Editing a nanobody against a PIN domain-containing protein

The target was a PIN domain-containing protein from Alphaproteobacteria: MRLLLDTHALLWWLNDDEKLGNHARGLIGDPENDVLVSAVSLWEITVKLRIGKLDADIGEILAVLPDQGFDRLDITDAHLVALTALPLHHRDPFDHLLMAQAVAEGAHFVSQDQNVALYGIPFVTCSDPVVS

The starting binder was this nanobody, numbered sequentially rather than by an antibody scheme: QLQLVESGGGLVQAGGSLRLSCTASGFTNAMGWFRQGPGKEREFVASISRRGRFIYYADSVKGRFTISRDNAKNTLYLQMNSLKSEDTAVYYCAAPGEGGFPLRLSLPSVDYWGKGTRVTVSS

A model of the two together, with the target as the first chain:
Amino acid sequence: MRLLLDTHALLWWLNDDEKLGNHARGLIGDPENDVLVSAVSLWEITVKLRIGKLDADIGEILAVLPDQGFDRLDITDAHLVALTALPLHHRDPFDHLLMAQAVAEGAHFVSQDQNVALYGIPFVTCSDPVVS
Amino acid sequence: QLQLVESGGGLVQAGGSLRLSCTASGFTNAMGWFRQGPGKEREFVASISRRGRFIYYADSVKGRFTISRDNAKNTLYLQMNSLKSEDTAVYYCAAPGEGGFPLRLSLPSVDYWGKGTRVTVSS
Repeated sequence: MRLLLDTHALLWWLNDDEKLGNHARGLIGDPENDVLVSAVSLWEITVKLRIGKLDADIGEILAVLPDQGFDRLDITDAHLVALTALPLHHRDPFDHLLMAQAVAEGAHFVSQDQNVALYGIPFVTCSDPVVS
Repeated sequence: QLQLVESGGGLVQAGGSLRLSCTASGFTNAMGWFRQGPGKEREFVASISRRGRFIYYADSVKGRFTISRDNAKNTLYLQMNSLKSEDTAVYYCAAPGEGGFPLRLSLPSVDYWGKGTRVTVSS
């Protein structure tokens, strides 16, 4: 399957963070899956670093990305067209463009944001399902 | 507040080996070792991610030191082999704060320090 990581999913993967559960981690690490990392996520990281809302090292992230087996995804005209058709359920422009890219690329969107379910797109939650 | 307690420091002859330990009082993502030699600034030695997928060494210790951790015991280790006089320092256990995403620990990314354990390498 094809997966597009949202920004926190990428950061949690790179930092071995427990907020990325075993199910999502298994999918991202499976060599049979195509994992996409968007320029939008790198832009979001940079924006949040500049305004003090994130503590990360963009230079080190860029240095380790090639070793992860991920495909880099630029912003294309097709992604921007897909964005115009996306409904507005929340106010996160980074998520909006990332979801538009996931739709255009036929990928599942990997995110913990509860609002993703409202968009009716294929997605994978980052945390493991609660077993009851 | 997260507490970090180092042990295992001592006096050792050049070419010898020593194993440092650091016990954390609670959950940590990344952990690492820094050291400060006489009259020098504190410098990075090694760091390890929670699951051990990302391990970094300073060039000066690569191939001689091995970092590891045991998450069941909340304990970080540094196996130091082929010790040199240049390795004489106080060694500090380090951890980042919550909400940080350092891959390699750096001085700005560390929020929690141990008190340090002294290693002296005699010639």

Every structure here was predicted, and every binding outcome was inferred from those structures, never measured.

The first variant changed glycine 52 to alanine, leucine 103 to isoleucine and serine 109 to phenylalanine, and it was a stronger predicted hit than the start. Phe109 lay against the target's Asp55 and Ala56, where serine had only grazed Asp55. Ile103 kept the target's Glu60, Ile61 and Val64 but lost Leu14 and Asn15, while position 52 stayed marginal. The new ring may have helped, though no edit was isolated. This became the working design.

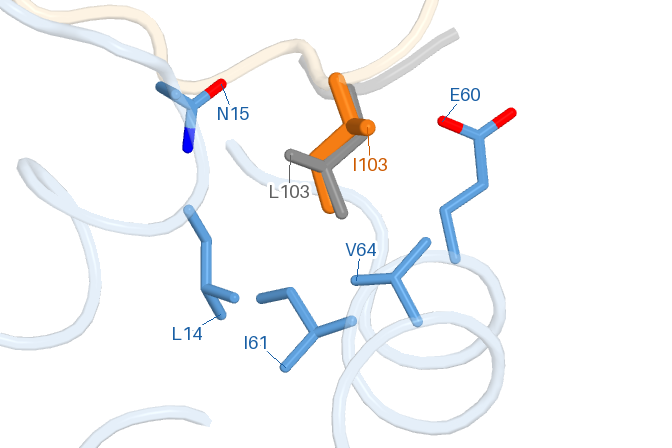
Leucine 103 (gray) to isoleucine (orange), with target residues including Glu60, Ile61 and Val64 in blue. Dashes in these pictures mark polar contacts in a single prediction; the text goes by what most predictions agree on, which may be fewer bonds.

Changing phenylalanine 101 to histidine produced looser predicted binding than the working design. Phenylalanine had nestled among the target's His8, Leu11, Trp12, Asn15 and Leu54. Histidine kept Leu11 and a backbone hydrogen bond with target Asp55, and bonded to Asn15, but the smaller, polar ring probably filled this largely hydrophobic pocket less well.

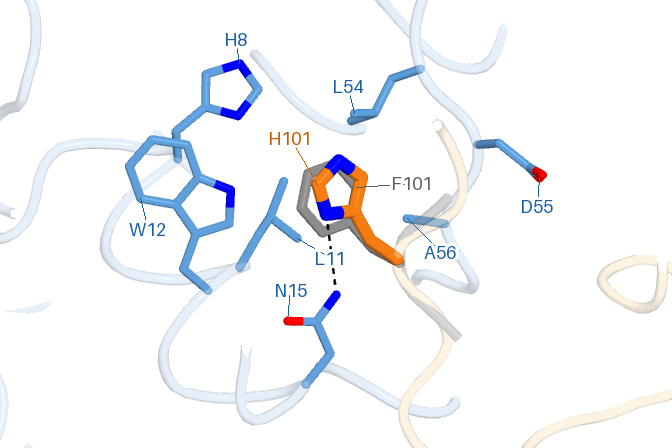
Phenylalanine 101 to histidine, among the target's Leu11, Trp12, Asn15 and Asp55.

When arginine 53 went to lysine, proline 102 to valine and phenylalanine 109 to lysine, predicted binding went down sharply. Arg53 had hydrogen-bonded to the target's Trp13 backbone and Gln68, Phe109 had covered Asp55 and Ala56, and Pro102 had merely brushed Asn15. The variant could not be placed reliably, so there were no new contacts to compare.

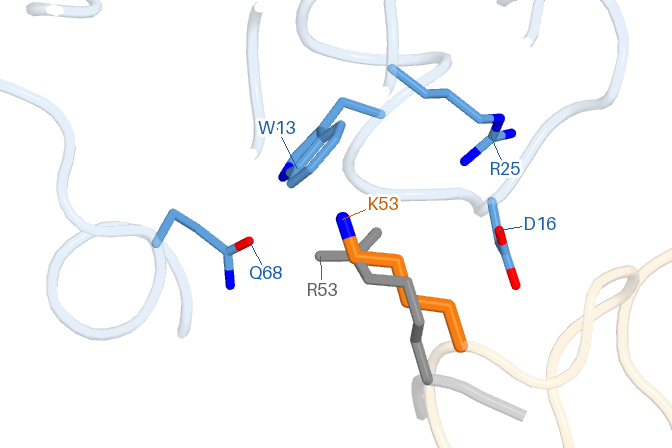
Arginine 53 to lysine, near the target's Trp13, Asp16 and Gln68.

Engineered into the working design, arginine 50 to lysine, arginine 53 to lysine and phenylalanine 101 to serine greatly loosened predicted binding. No trustworthy pose emerged. Arg50's salt bridge to target Glu18, Arg53's hydrogen bonds and Phe101's packing were all at stake, so the blame could not be divided.

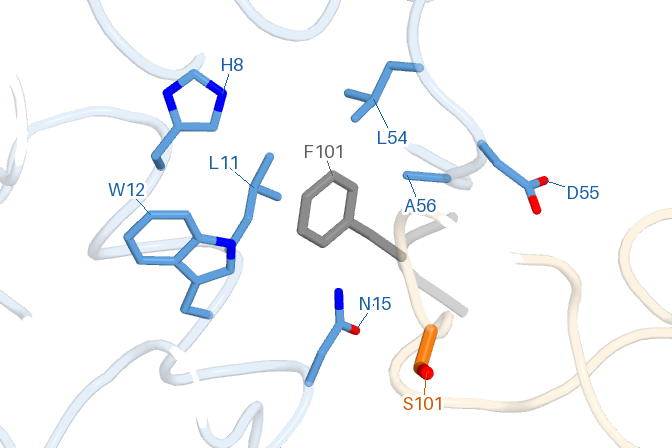
Phenylalanine 101 to serine, with the target's Leu11, Trp12 and Leu54.

Put simply, returning isoleucine 103 to leucine was predicted to make the binder stick much as before. Leucine touched the same target residues plus Leu14, while the binder's Arg51 lost a backbone hydrogen bond to target Asp16. Isoleucine stayed, but the tie suggested that the first variant's gain came from position 52, 109 or both.

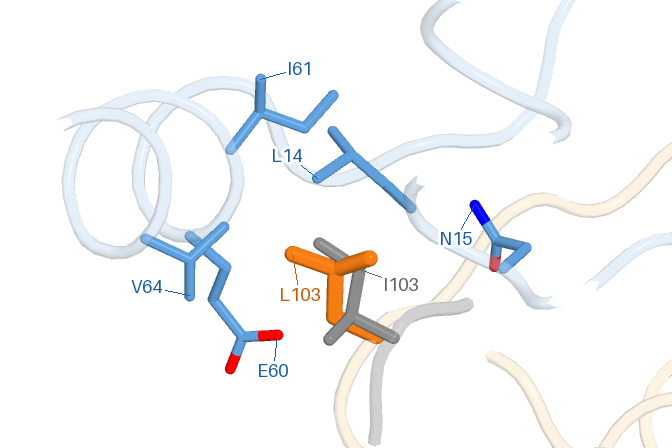
Isoleucine 103 to leucine, beside the target's Leu14, Ile61 and Val64.

The variant changing phenylalanine 54 to tryptophan was a predicted hit comparable to the working design. Phenylalanine had rested on the target's Leu14, whereas tryptophan hydrogen-bonded to that residue's backbone and leaned on Val64. It looked like an even trade, and phenylalanine was kept.

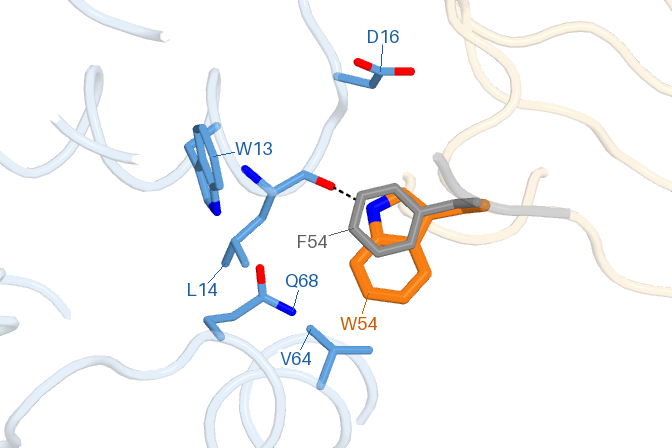
Phenylalanine 54 to tryptophan, near the target's Leu14 and Val64.

Changing arginine 51 to leucine produced tighter predicted binding than the working design. Arginine had hydrogen-bonded to the target's Asn22, but also held a positive charge beside its Arg25. Leucine gave up that bond while keeping the packing against Asp16 and Arg25 and the backbone bond to Asp16. Reduced repulsion was a plausible reason, although the binder's Arg50 now approached Arg25 as it gained a bond to Asp16's backbone. Leu51 was carried forward.

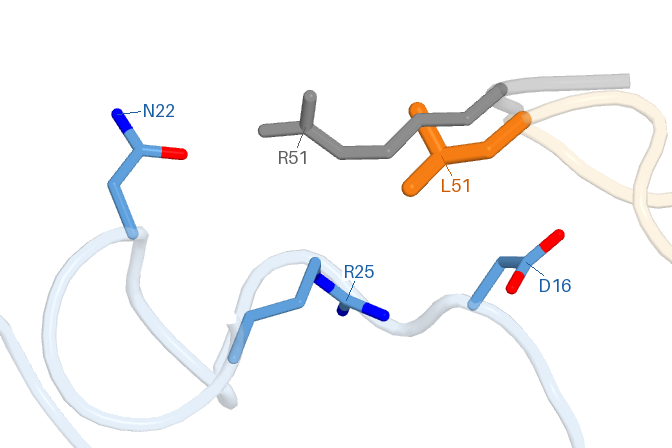
Arginine 51 to leucine, with the target's Asp16, Asn22 and Arg25.

When serine 49 went to phenylalanine, arginine 50 to lysine and tyrosine 56 to leucine, predicted binding fell steeply. Ser49 and Arg50 had both hydrogen-bonded to the target's Asp16, while Tyr56 had hardly reached Val64. A bulky ring at 49 may have crowded this polar contact, but with three edits and no dependable pose, that remained a guess.

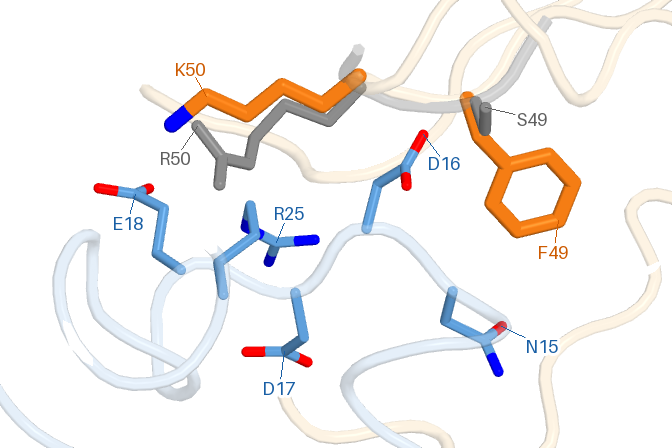
Arginine 50 to lysine and serine 49 to phenylalanine, laid onto the earlier pose near the target's Asp16 and Glu18.

Introduced into the working design, arginine 50 to asparagine loosened predicted binding. Asparagine kept the contacts with the target's Asp16 and avoided its Arg25, but no longer reached Glu18. A long, positive side chain seemed to suit this acidic loop, even with a like charge nearby.

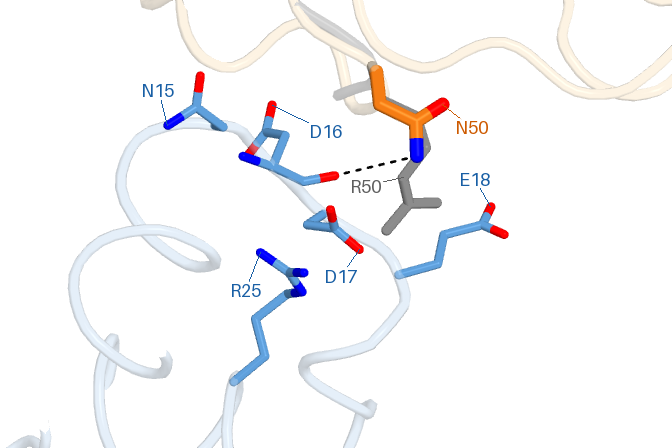
Arginine 50 to asparagine, beside the target's Asp16, Glu18 and Arg25.

In short, asparagine 29 to histidine, arginine 50 to serine and isoleucine 103 to tyrosine were predicted to make the binder stick far less tightly. Asn29 had hydrogen-bonded to the target's Asp17, Arg50 had engaged the same loop, and Ile103 had sat against the target's helices. The new placement was too uncertain to show which loss mattered.

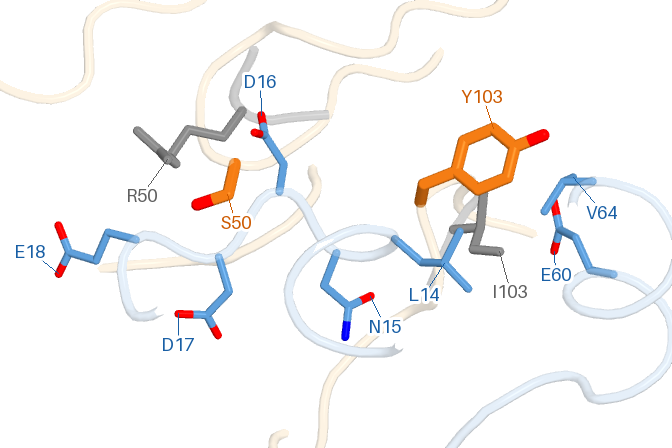
Isoleucine 103 to tyrosine and arginine 50 to serine, with the target's Asp16, Glu18, Glu60 and Val64.

The variant changing phenylalanine 101 to tyrosine was a predicted hit on a par with the working design. Tyrosine preserved the ring's packing and added a hydrogen bond to target Trp12, while the binder's Arg104 lost a backbone bond to target Glu60. The pocket apparently tolerated the hydroxyl, but phenylalanine stayed.

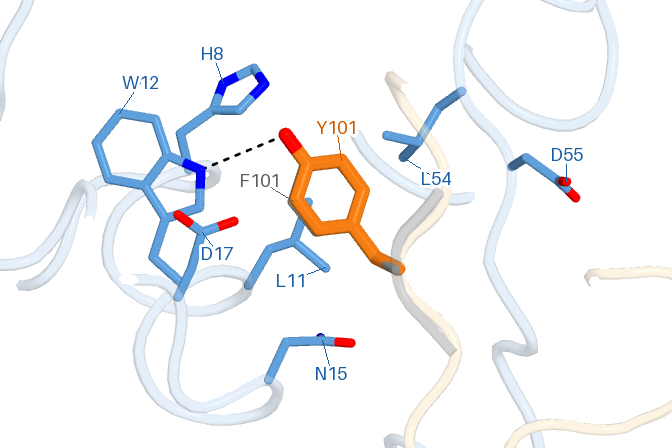
Phenylalanine 101 to tyrosine, among the target's Leu11, Trp12 and Leu54.

Changing phenylalanine 101 to alanine produced far looser predicted binding than the working design. Where the ring had filled the pocket, alanine made no lasting contact. The whole binder shifted, and its Ser49 and Arg50 lost their hydrogen bonds to target Asp16, which suggested that the ring anchored the pose.

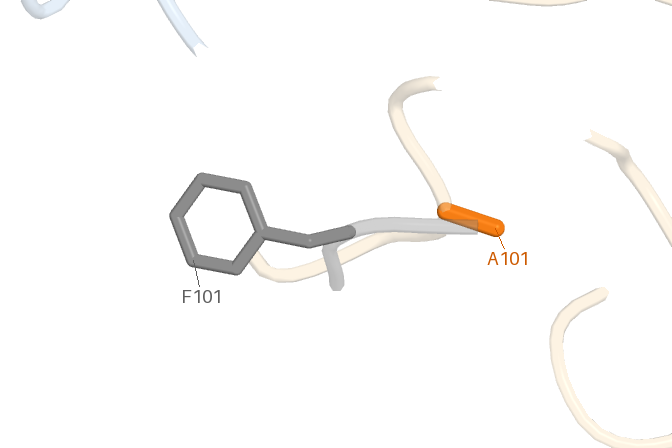
Phenylalanine 101 to alanine, with the old binder laid onto the new pose and no target residue near enough to draw.

When phenylalanine 54 went to leucine, predicted binding went down. The ring had touched the target's Leu14, Val64 and Gln68, whereas leucine met Asn15 and Asp16, and other contacts rearranged. Since tryptophan had been tolerated, a large aromatic side chain seemed better able to span this helical surface.

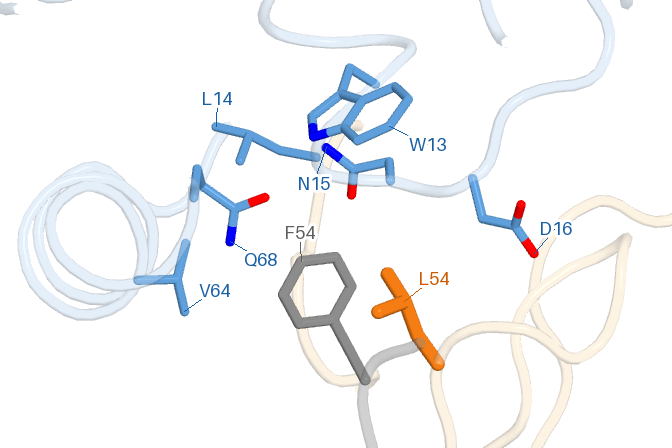
Phenylalanine 54 to leucine, near the target's Leu14, Asp16, Val64 and Gln68.

Built into the working design, leucine 51 to arginine, arginine 53 to serine and isoleucine 103 to leucine loosened predicted binding. Arg51 again put charge beside the target's Arg25. Ser53 still hydrogen-bonded to target Asp16, but lost the salt bridge there and the bonds to Trp13 and Gln68. Leu103 kept isoleucine's contacts, leaving the other two edits as likelier causes.

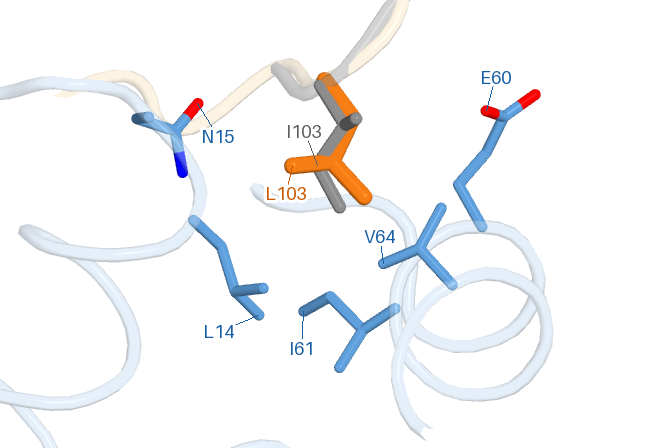
Isoleucine 103 to leucine, with the target's Leu14, Glu60, Ile61 and Val64.

Put simply, alanine 30 to lysine was predicted to make the binder stick more tightly. Alanine had made no consistent contact, while the long lysine reached the target's Asn15 and hydrogen-bonded to it. The binder's Gly99 also gained a backbone bond with target Asp55, and together these probably outweighed Phe101's lost contact with target Trp12. Lys30 joined the working design.

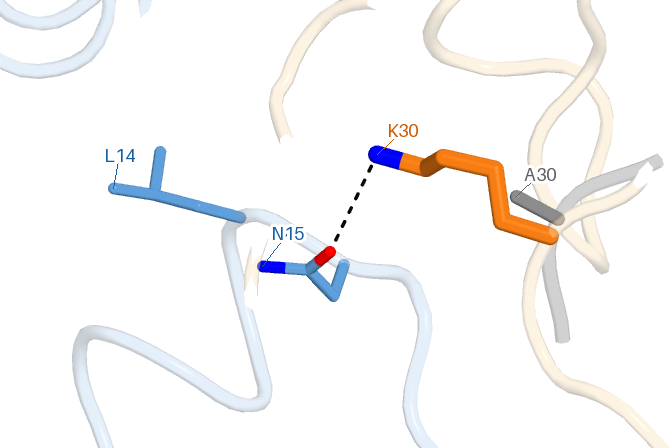
Alanine 30 to lysine, beside the target's Leu14 and Asn15.

The variant changing arginine 53 to glycine, phenylalanine 54 to leucine and tyrosine 56 to glutamate was a much weaker predicted hit than the working design. Gly53 retained only a backbone bond to target Asp16, Leu54 left the target's Leu14 and Gln68 for Asn15 and Asp16, and Glu56 found no stable partner. Lys30's hydrogen bond also vanished, so several losses may have added up.

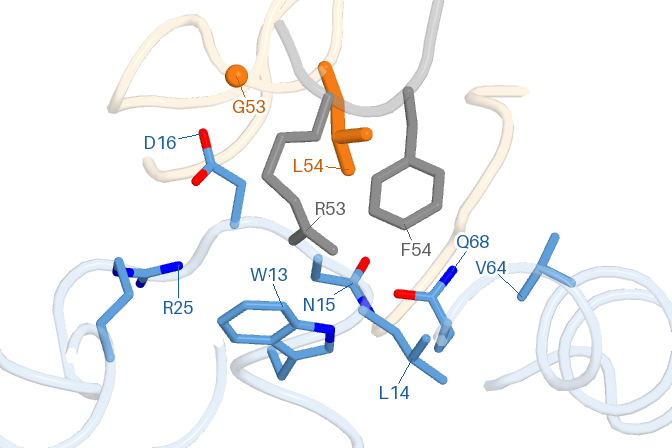
Arginine 53 to glycine and phenylalanine 54 to leucine, near the target's Trp13, Leu14, Asp16 and Gln68.

The best design overall carried Lys30, Leu51, Ala52, Ile103 and Phe109. Its interface was modelled with confidence, and it was predicted to bind far better than the start: QLQLVESGGGLVQAGGSLRLSCTASGFTNKMGWFRQGPGKEREFVASISRLARFIYYADSVKGRFTISRDNAKNTLYLQMNSLKSEDTAVYYCAAPGEGGFPIRLSLPFVDYWGKGTRVTVSS

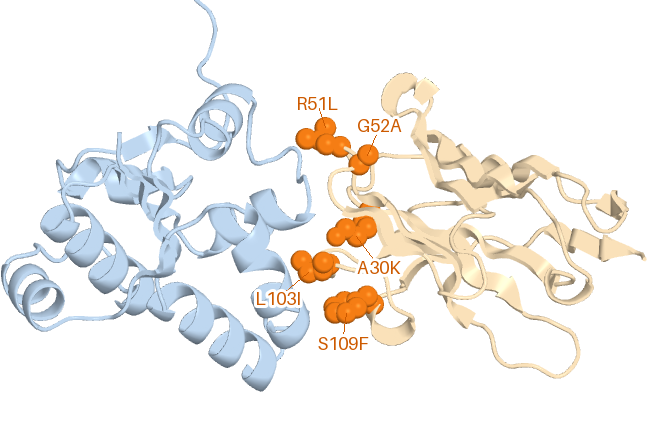
The final complex, with the target pale blue, the binder pale orange and side chains that differ from the start as orange spheres.

So what did this target want? The predictions favored a large aromatic anchor at binder position 101, beside the target's Leu11 and Asn15: phenylalanine or tyrosine, rather than histidine and especially alanine. Against the target's helices they favored phenylalanine or tryptophan over leucine at 54, and accepted isoleucine or leucine at 103. Phe109 covered the target loop from Asp55 to Asp57, though its contribution was never isolated.

Along the target's stretch from Asn15 to Glu18, the predictions favored long, positive hydrogen-bond donors, Lys30 and Arg50, supported by the small, polar Asn29 and Ser49. Arg53 also looked worth keeping, although it was only ever changed alongside other edits. Positive charge was not welcome everywhere, since position 51, facing the target's Arg25, did better with leucine. What the predictions discouraged was arginine there, smaller side chains in place of the rings at 54 and 101, and shortening the binder's reach toward the acidic loop.